# Reshaping a nanobody against an MSMEG_6728 family protein

A glutamate on a helix, with leucine and alanine a turn away, marks this site on an MSMEG_6728 family protein from Actinomycetes. The binder was a nanobody, numbered here sequentially along its chain. All structures and outcomes were computed, so every binding effect is a prediction.

Target sequence (possibly a single domain): MQTFLPVPDLRASARALDSKRLGKQRIETLQIMRALTVPGYGWQHHPAVRMWRGYRPAVMAYQRETCDAWTDRGYADTCLEKTEAALALDPEDAAR

Starting nanobody: EVQLVESGGGLVQAGGSLRLSCVASGIDSMSSNMAWYRQPPGNERDWVATILSTTQKYADSVKGRFTVSRDNAKNTLYLQMNSLEPEDTATYYCWDYSRVIWGQGTLVTVSS

Predicted complex (target, then binder):
């Protein structure tokens, strides 16, 4: 079971990951946001998704830090924009 | 640091119009994905309108009366509010989807 836990210093936590784990974290964070906002998404019962339910702004903030760390290392990123789009699918709850 | 500052609120009679502004400072360009929310007195913050790169979305209660737009040269998001009703009374906030930050809010009071 992969566990994704919130941390007090999101920027430092993202930048502590080696590049392989950072790359995977960006993808997993996108999947978590989709599970929170897209009805019927396949991860909706995953423990990491249940942990983040009610904290969509924190998921988005962490994704911004992981994607910024990724591009600062010279890699291309499409996960940030996709995660923003997923957040915007449910604007009524986007700040929850 | 990045800040969002709303302005343009005030007292207006029912049926009137106001235009709210949200200026982004501390950055070269405003995020593509922005929104307006409002908090009526004693209530939770409700979604009003969202502007995405190419589309706009509105809450049912404001469709046809409110228009969200932006001026990227001025780093400014707008909310044009027409045919105002007393139930539109609220503090209006802009919100940046990417940075997950709120503005300070601007109070709109619609009198009957």
């Amino acid at each position: 079971m992969q566990t994704f836990l919130p941390v007090p210093d999101l920027r430092a936590s993202a930048r502590a990951l080696d590049s392989k784990r950072l790359g995977k974290q960006r993808i997993e964070t996108l999947q978590i946001m989709r599970a929170l906002t897209v009805p019927g998404y396949g991860w909706q019962h995953h423990p990491a998704v249940r942990m983040w339910r009610g904290y969509r702004p924190a998921v988005m903030a962490y994704q911004r830090e992981t994607c910024d760390a990724w591009t600062d290392r010279g890699y291309a990123d499409t996960c940030l924009e996709k995660t923003e789009a997923a957040l915007a699918l449910d604007p009524e709850d986007a700040a929850r | 640091e990045v800040q969002l500052v709303e302005s343009g609120g005030g007292l207006v009679q029912a049926g009137g119009s106001l235009r709210l502004s949200c200026v982004a400072s501390g950055i070269d360009s405003m995020s593509s994905n922005m929104a307006w929310y409002r908090q009526p007195p004693g209530n939770e913050r409700d979604w009003v309108a969202t502007i995405l790169s190419t589309t706009q979305k509105y809450a049912d209660s404001v469709k046809g009366r409110f228009t969200v737009s932006r001026d990227n040269a001025k780093n400014t998001l707008y909310l044009q509010m027409n045919s105002l009703e007393p139930e539109d009374t609220a503090t209006y906030y802009c919100w940046d989807y990417s940075r997950v930050i709120w503005g300070q809010g601007t109070l709109v009071t619609v009198s009957s």

That glutamate, target E84, began with hydrogen bonds to binder N33 and S98. Each mutant was built from the running best and compared with it.

## 1. V100Q

V100Q was predicted to weaken binding greatly. The binder's CDR3 valine had rested against target P57 and M60, and the mutant found no reliable pose. In this setting, a longer, polar side chain seemed a poor substitute on that nonpolar patch.

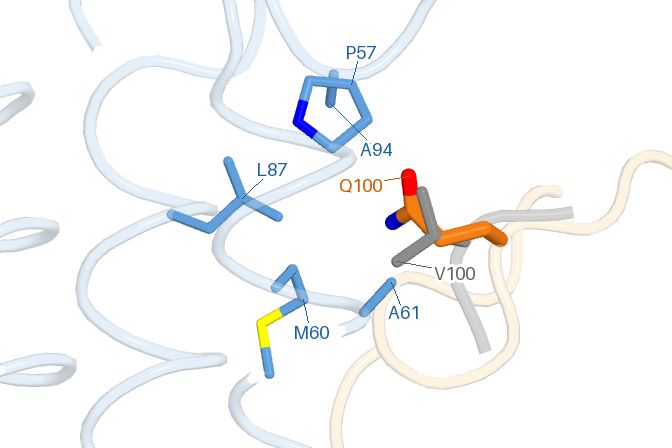
V100Q near target P57 and M60, with the old side chain gray, the new one orange and target residues blue. Here and below, any dashes link polar atoms that lie close in one sampled model; the text counts only contacts that most of the models share.

## 2. Y97V

Y97V looked like a major downgrade in silico. The CDR3 tyrosine had covered target L87 and A88, and with valine the model could not place the binder confidently. Valine was probably too short to replace the ring.

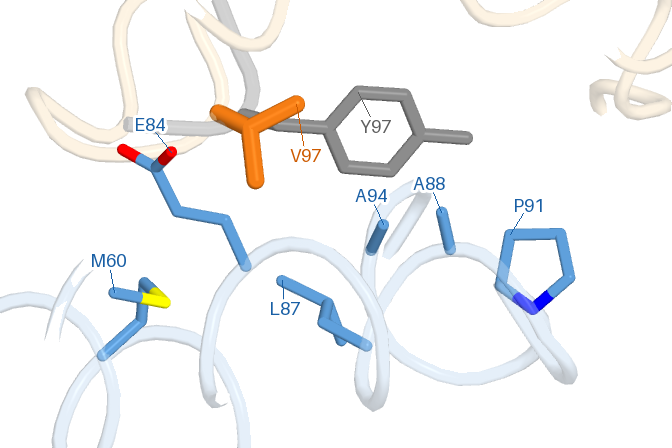
Y97V beside target E84, L87 and A88.

## 3. L52F

L52F gave what was probably a much worse binder. The CDR2 leucine had touched target A88, but the mutant's pose was uncertain. A rigid ring may have been too bulky against the helix.

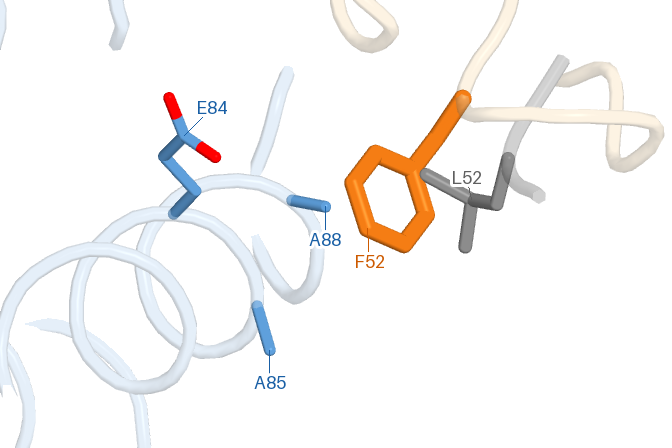
L52F beside target E84, A85 and A88.

## 4. N33V

N33V was predicted to strengthen binding and became the running best. In CDR1, asparagine's hydrogen bond to target E84 gave way to valine packing against that residue and bonding to it through the binder's backbone.

Binder S32 added its own backbone bond to E84 and contact with target E81, while binder L52 reached target A85. Binder S98 lost its bond to E84. Valine apparently let the loop's backbone amides engage the glutamate.

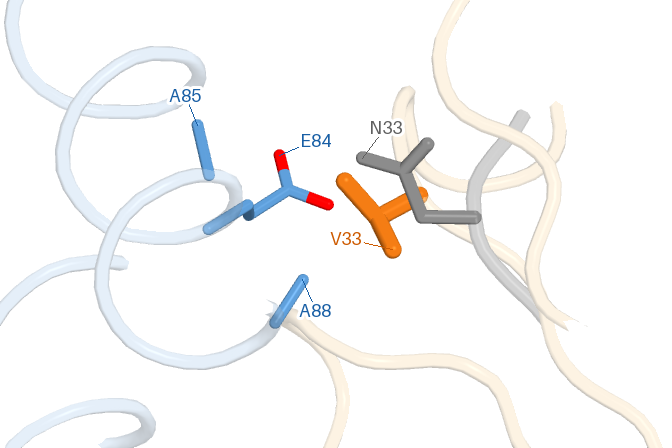
N33V beside target E84, A85 and A88.

## 5. Y97F

Y97F looked like a downgrade in the model. The CDR3 ring stayed on target L87, A88 and A94 but, without its hydroxyl, no longer touched target E84. Binder L52 also slipped off target A85. Those losses may explain the decline.

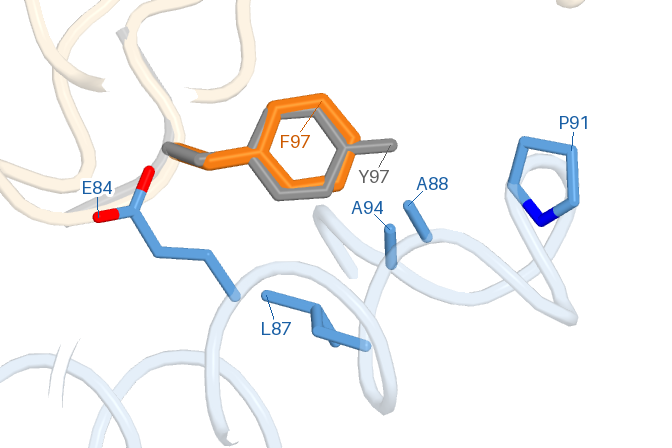
Y97F among target E84, L87, A88 and A94.

## 6. T50Y

T50Y probably made a better binder, and it joined N33V in the running best. The CDR2 threonine had only grazed target A88 and P91, whereas tyrosine lay against both, plausibly filling a gap over their nonpolar surfaces.

Binder S31 gained a hydrogen bond to target E84 and binder V33 reached A88, while binder Y97 lost contact with E84.

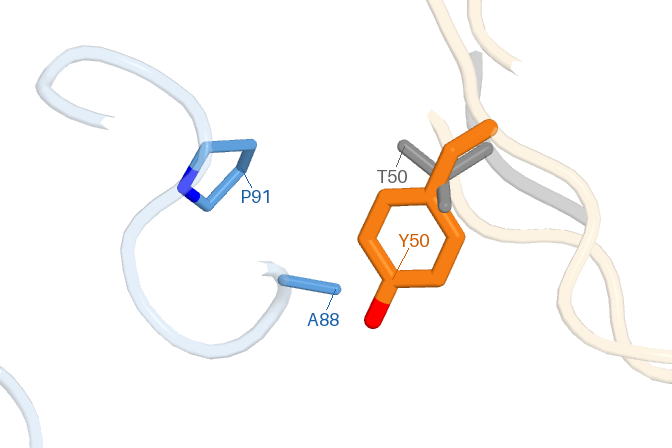
T50Y beside target A88 and P91.

## 7. V100Q

V100Q, now on the N33V and T50Y background, was predicted to weaken binding sharply. Valine had been covering target P57, M60 and A61, and glutamine again left no dependable pose. Lost nonpolar packing may have contributed.

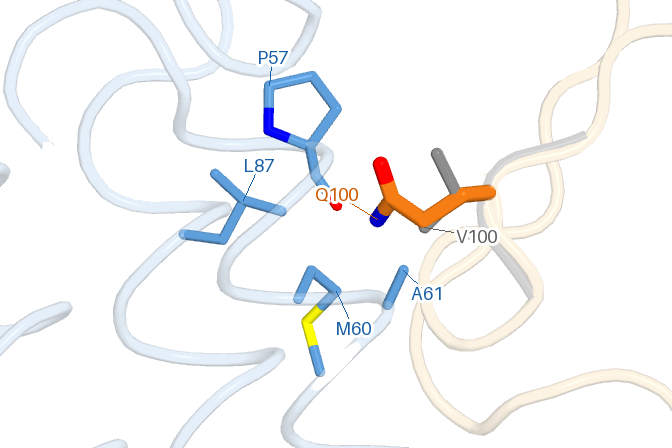
V100Q laid onto the earlier design's pose, near target P57, M60 and A61.

## 8. W95F

W95F looked like a wash in silico and was not kept. Either CDR3 ring rested on target A95, suggesting that the smaller one sufficed to cover an alanine. Binder W47 gained a backbone hydrogen bond to target E92, without a clear benefit.

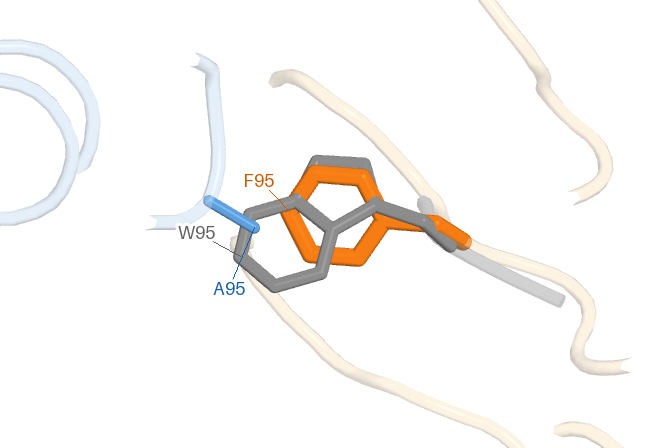
Binder swap W95F beside target A95.

## 9. L52T

L52T likely made a worse binder. Leucine had packed against target A85, while the shorter, polar threonine held no lasting contact. Binder V33 also left target A88, although binder S98 gained contact with target R64. With L52F, this suggested that the position suited a medium-sized, nonpolar side chain.

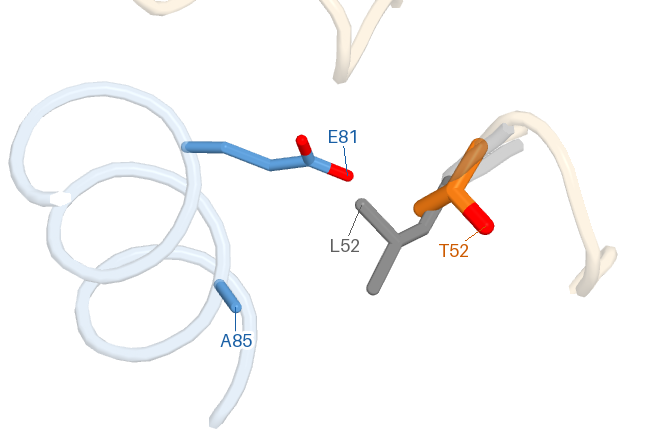
L52T beside target E81 and A85.

## 10. S31D, Y50Q and V100L

Together, S31D, Y50Q and V100L were predicted to weaken binding severely, and no convincing pose emerged. Aspartate put a negative charge where serine had bonded to target E84. Glutamine removed the ring over target A88 and P91, and leucine added bulk at target P57, M60 and A61. Any of these could have been responsible.

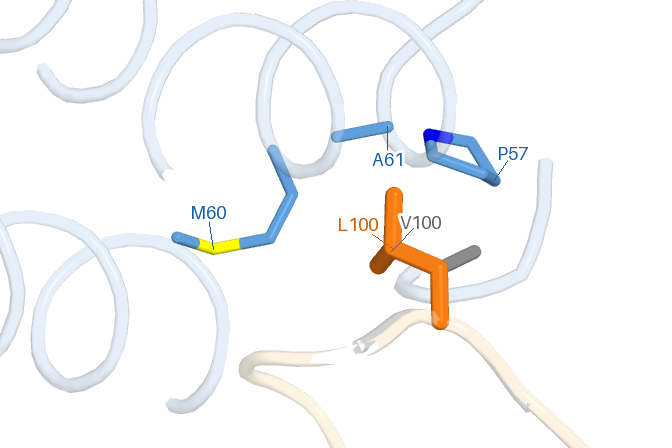
V100L laid onto the earlier design's pose, near target P57, M60 and A61.

## 11. Y97F

Y97F, this time with Y50 present, looked neutral in the model and was not kept. Both rings covered target L87, A88 and A94, though binder S31 lost its bond to target E84. Tyrosine had already stopped touching E84 in this background, which may be why its hydroxyl mattered less than in mutant 5.

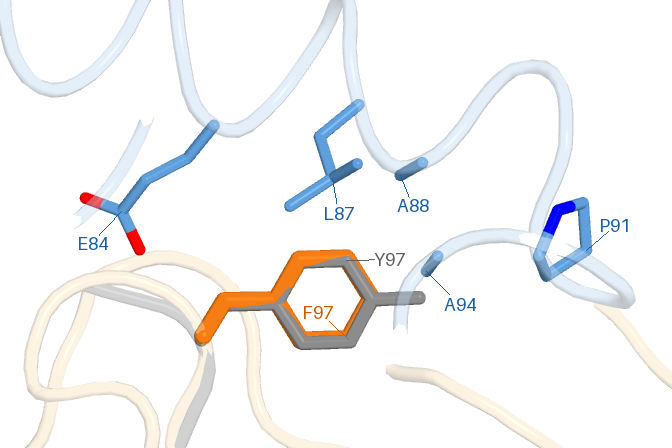
Y97F among target E84, L87, A88 and A94.

## 12. W95F, Y97F and V100Q

W95F, Y97F and V100Q together gave a probable improvement, and all three entered the running best. Binder F95 kept the contact with target A95, and binder F97 kept target L87, A88 and A94. Binder Q100 gave up target A61 but stayed on P57 and M60, and hydrogen-bonded to the backbone of A94.

Binder S32 gained a hydrogen bond to target E81, and binder W47 traded packing on target E92 for a backbone bond.

Singly, on the same background, the ring swaps had been neutral and V100Q very damaging, so the gain belonged to the combination. Smaller rings may have made room for glutamine to reach the target backbone.

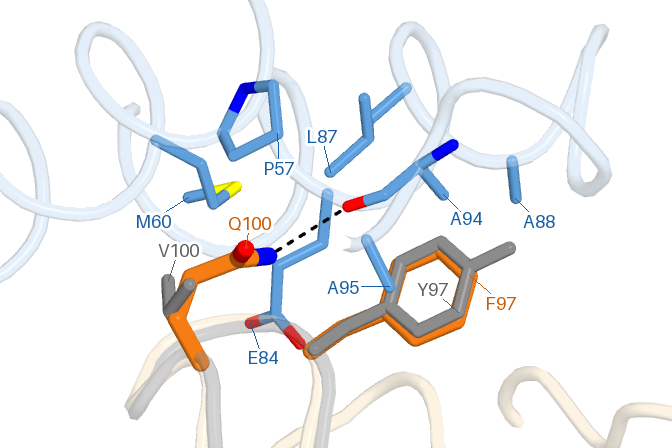
Y97F and V100Q near target P57, M60, L87, A88 and A94.

## 13. F97T, S98Y and R99Q

F97T, S98Y and R99Q were jointly predicted to weaken binding greatly, leaving the pose unresolved. Threonine removed the ring over target L87, A88 and A94. Tyrosine may have crowded the spot where serine bonded to target R64 and touched L80 and E84. Glutamine removed a positive charge near R64, but any benefit could not be separated from the other CDR3 swaps.

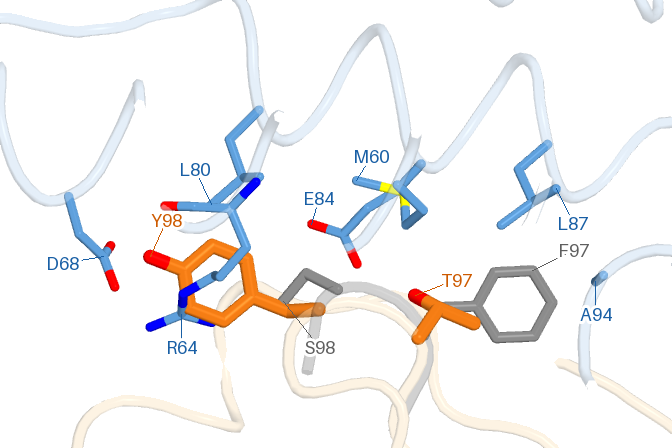
S98Y and F97T laid onto the earlier design's pose, near target R64, L80, E84 and L87.

## 14. F95Y

F95Y looked like a step down in silico. The ring still met target A95, but binder Q100 lost its bond to the backbone of target A94. The added hydroxyl may have disturbed the glutamine's position.

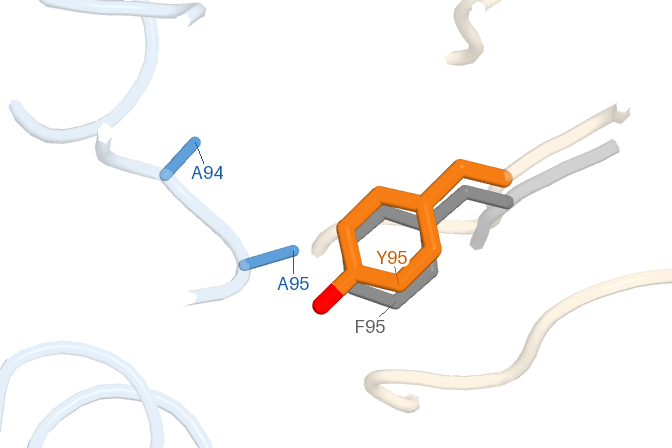
Binder swap F95Y beside target A94 and A95.

## 15. S32L, Y50F and L52V

S32L, Y50F and L52V probably made a far worse binder, with no trustworthy pose. Leucine removed the hydroxyl of a serine that had bonded to target E81. Phenylalanine could not keep tyrosine's hydrogen bond to the backbone of target A88, and valine shortened the side chain lying on target E81 and A85. Their individual costs remained unknown.

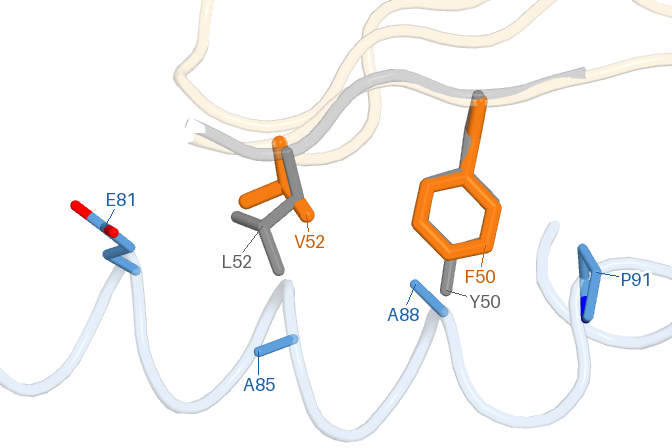
Y50F and L52V laid onto the earlier design's pose, near target E81, A85, A88 and P91.

## 16. F95W

F95W was predicted to weaken binding substantially. Tryptophan still touched target A95, as binder Y37 now did too, but binder Q100 lost its bond to target A94 and binder V33 left target A88.

The two rings had been interchangeable in mutant 8. Alongside F97 and Q100, the smaller one mattered, supporting the idea that glutamine needed room.

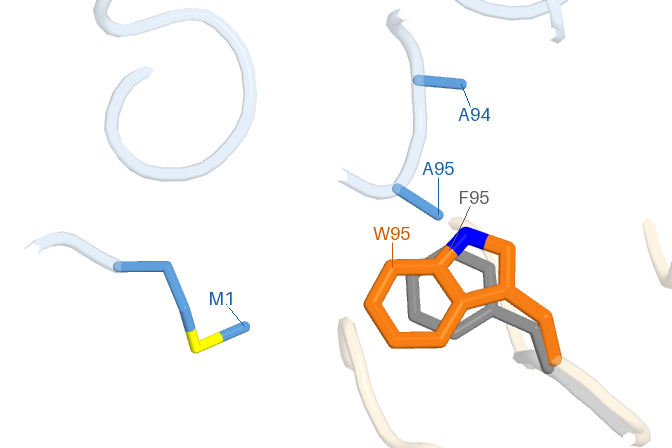
Binder swap F95W beside target A94 and A95.

## The best design and what the target wants

Mutant 12 was the best overall. It carried N33V, T50Y, W95F, Y97F and V100Q, had a confidently modeled interface, and was predicted to bind far better than the start.

Final nanobody: EVQLVESGGGLVQAGGSLRLSCVASGIDSMSSVMAWYRQPPGNERDWVAYILSTTQKYADSVKGRFTVSRDNAKNTLYLQMNSLEPEDTATYYCFDFSRQIWGQGTLVTVSS

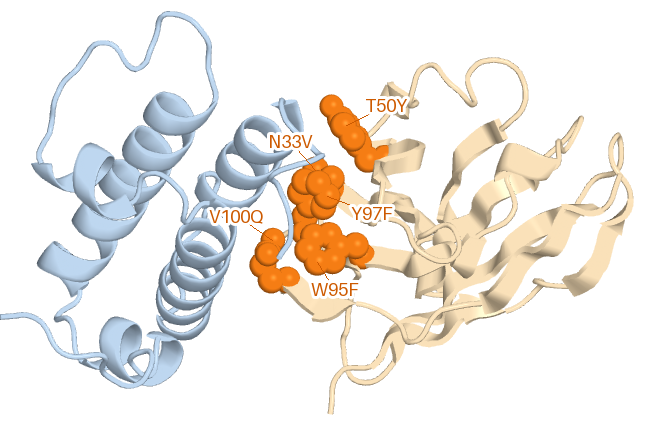
The final complex, with the target pale blue, the binder pale orange and side chains that differ from the start as orange spheres.

The predictions favored surrounding target E84 with hydrogen-bond donors from CDR1, including the backbone at binder 32 and 33, with valine at 33. Along the neighboring nonpolar surface, they favored tyrosine at binder 50 over target A88 and P91, leucine at binder 52 against target A85, and an aromatic ring at binder 97 over target L87, A88 and A94.

At target P57 and M60, valine suited binder 100 until phenylalanines occupied both 95 and 97. Glutamine could then also bond to the backbone of target A94, and the combination was preferred.

The predictions argued against shrinking binder 97 to valine, putting a ring or a short polar residue at 52, introducing Q100 alone, or enlarging 95 once Q100 was present. Like charges remained between binder R99 and target R64, and between binder D46 and target E92, but no mutant isolated their effects.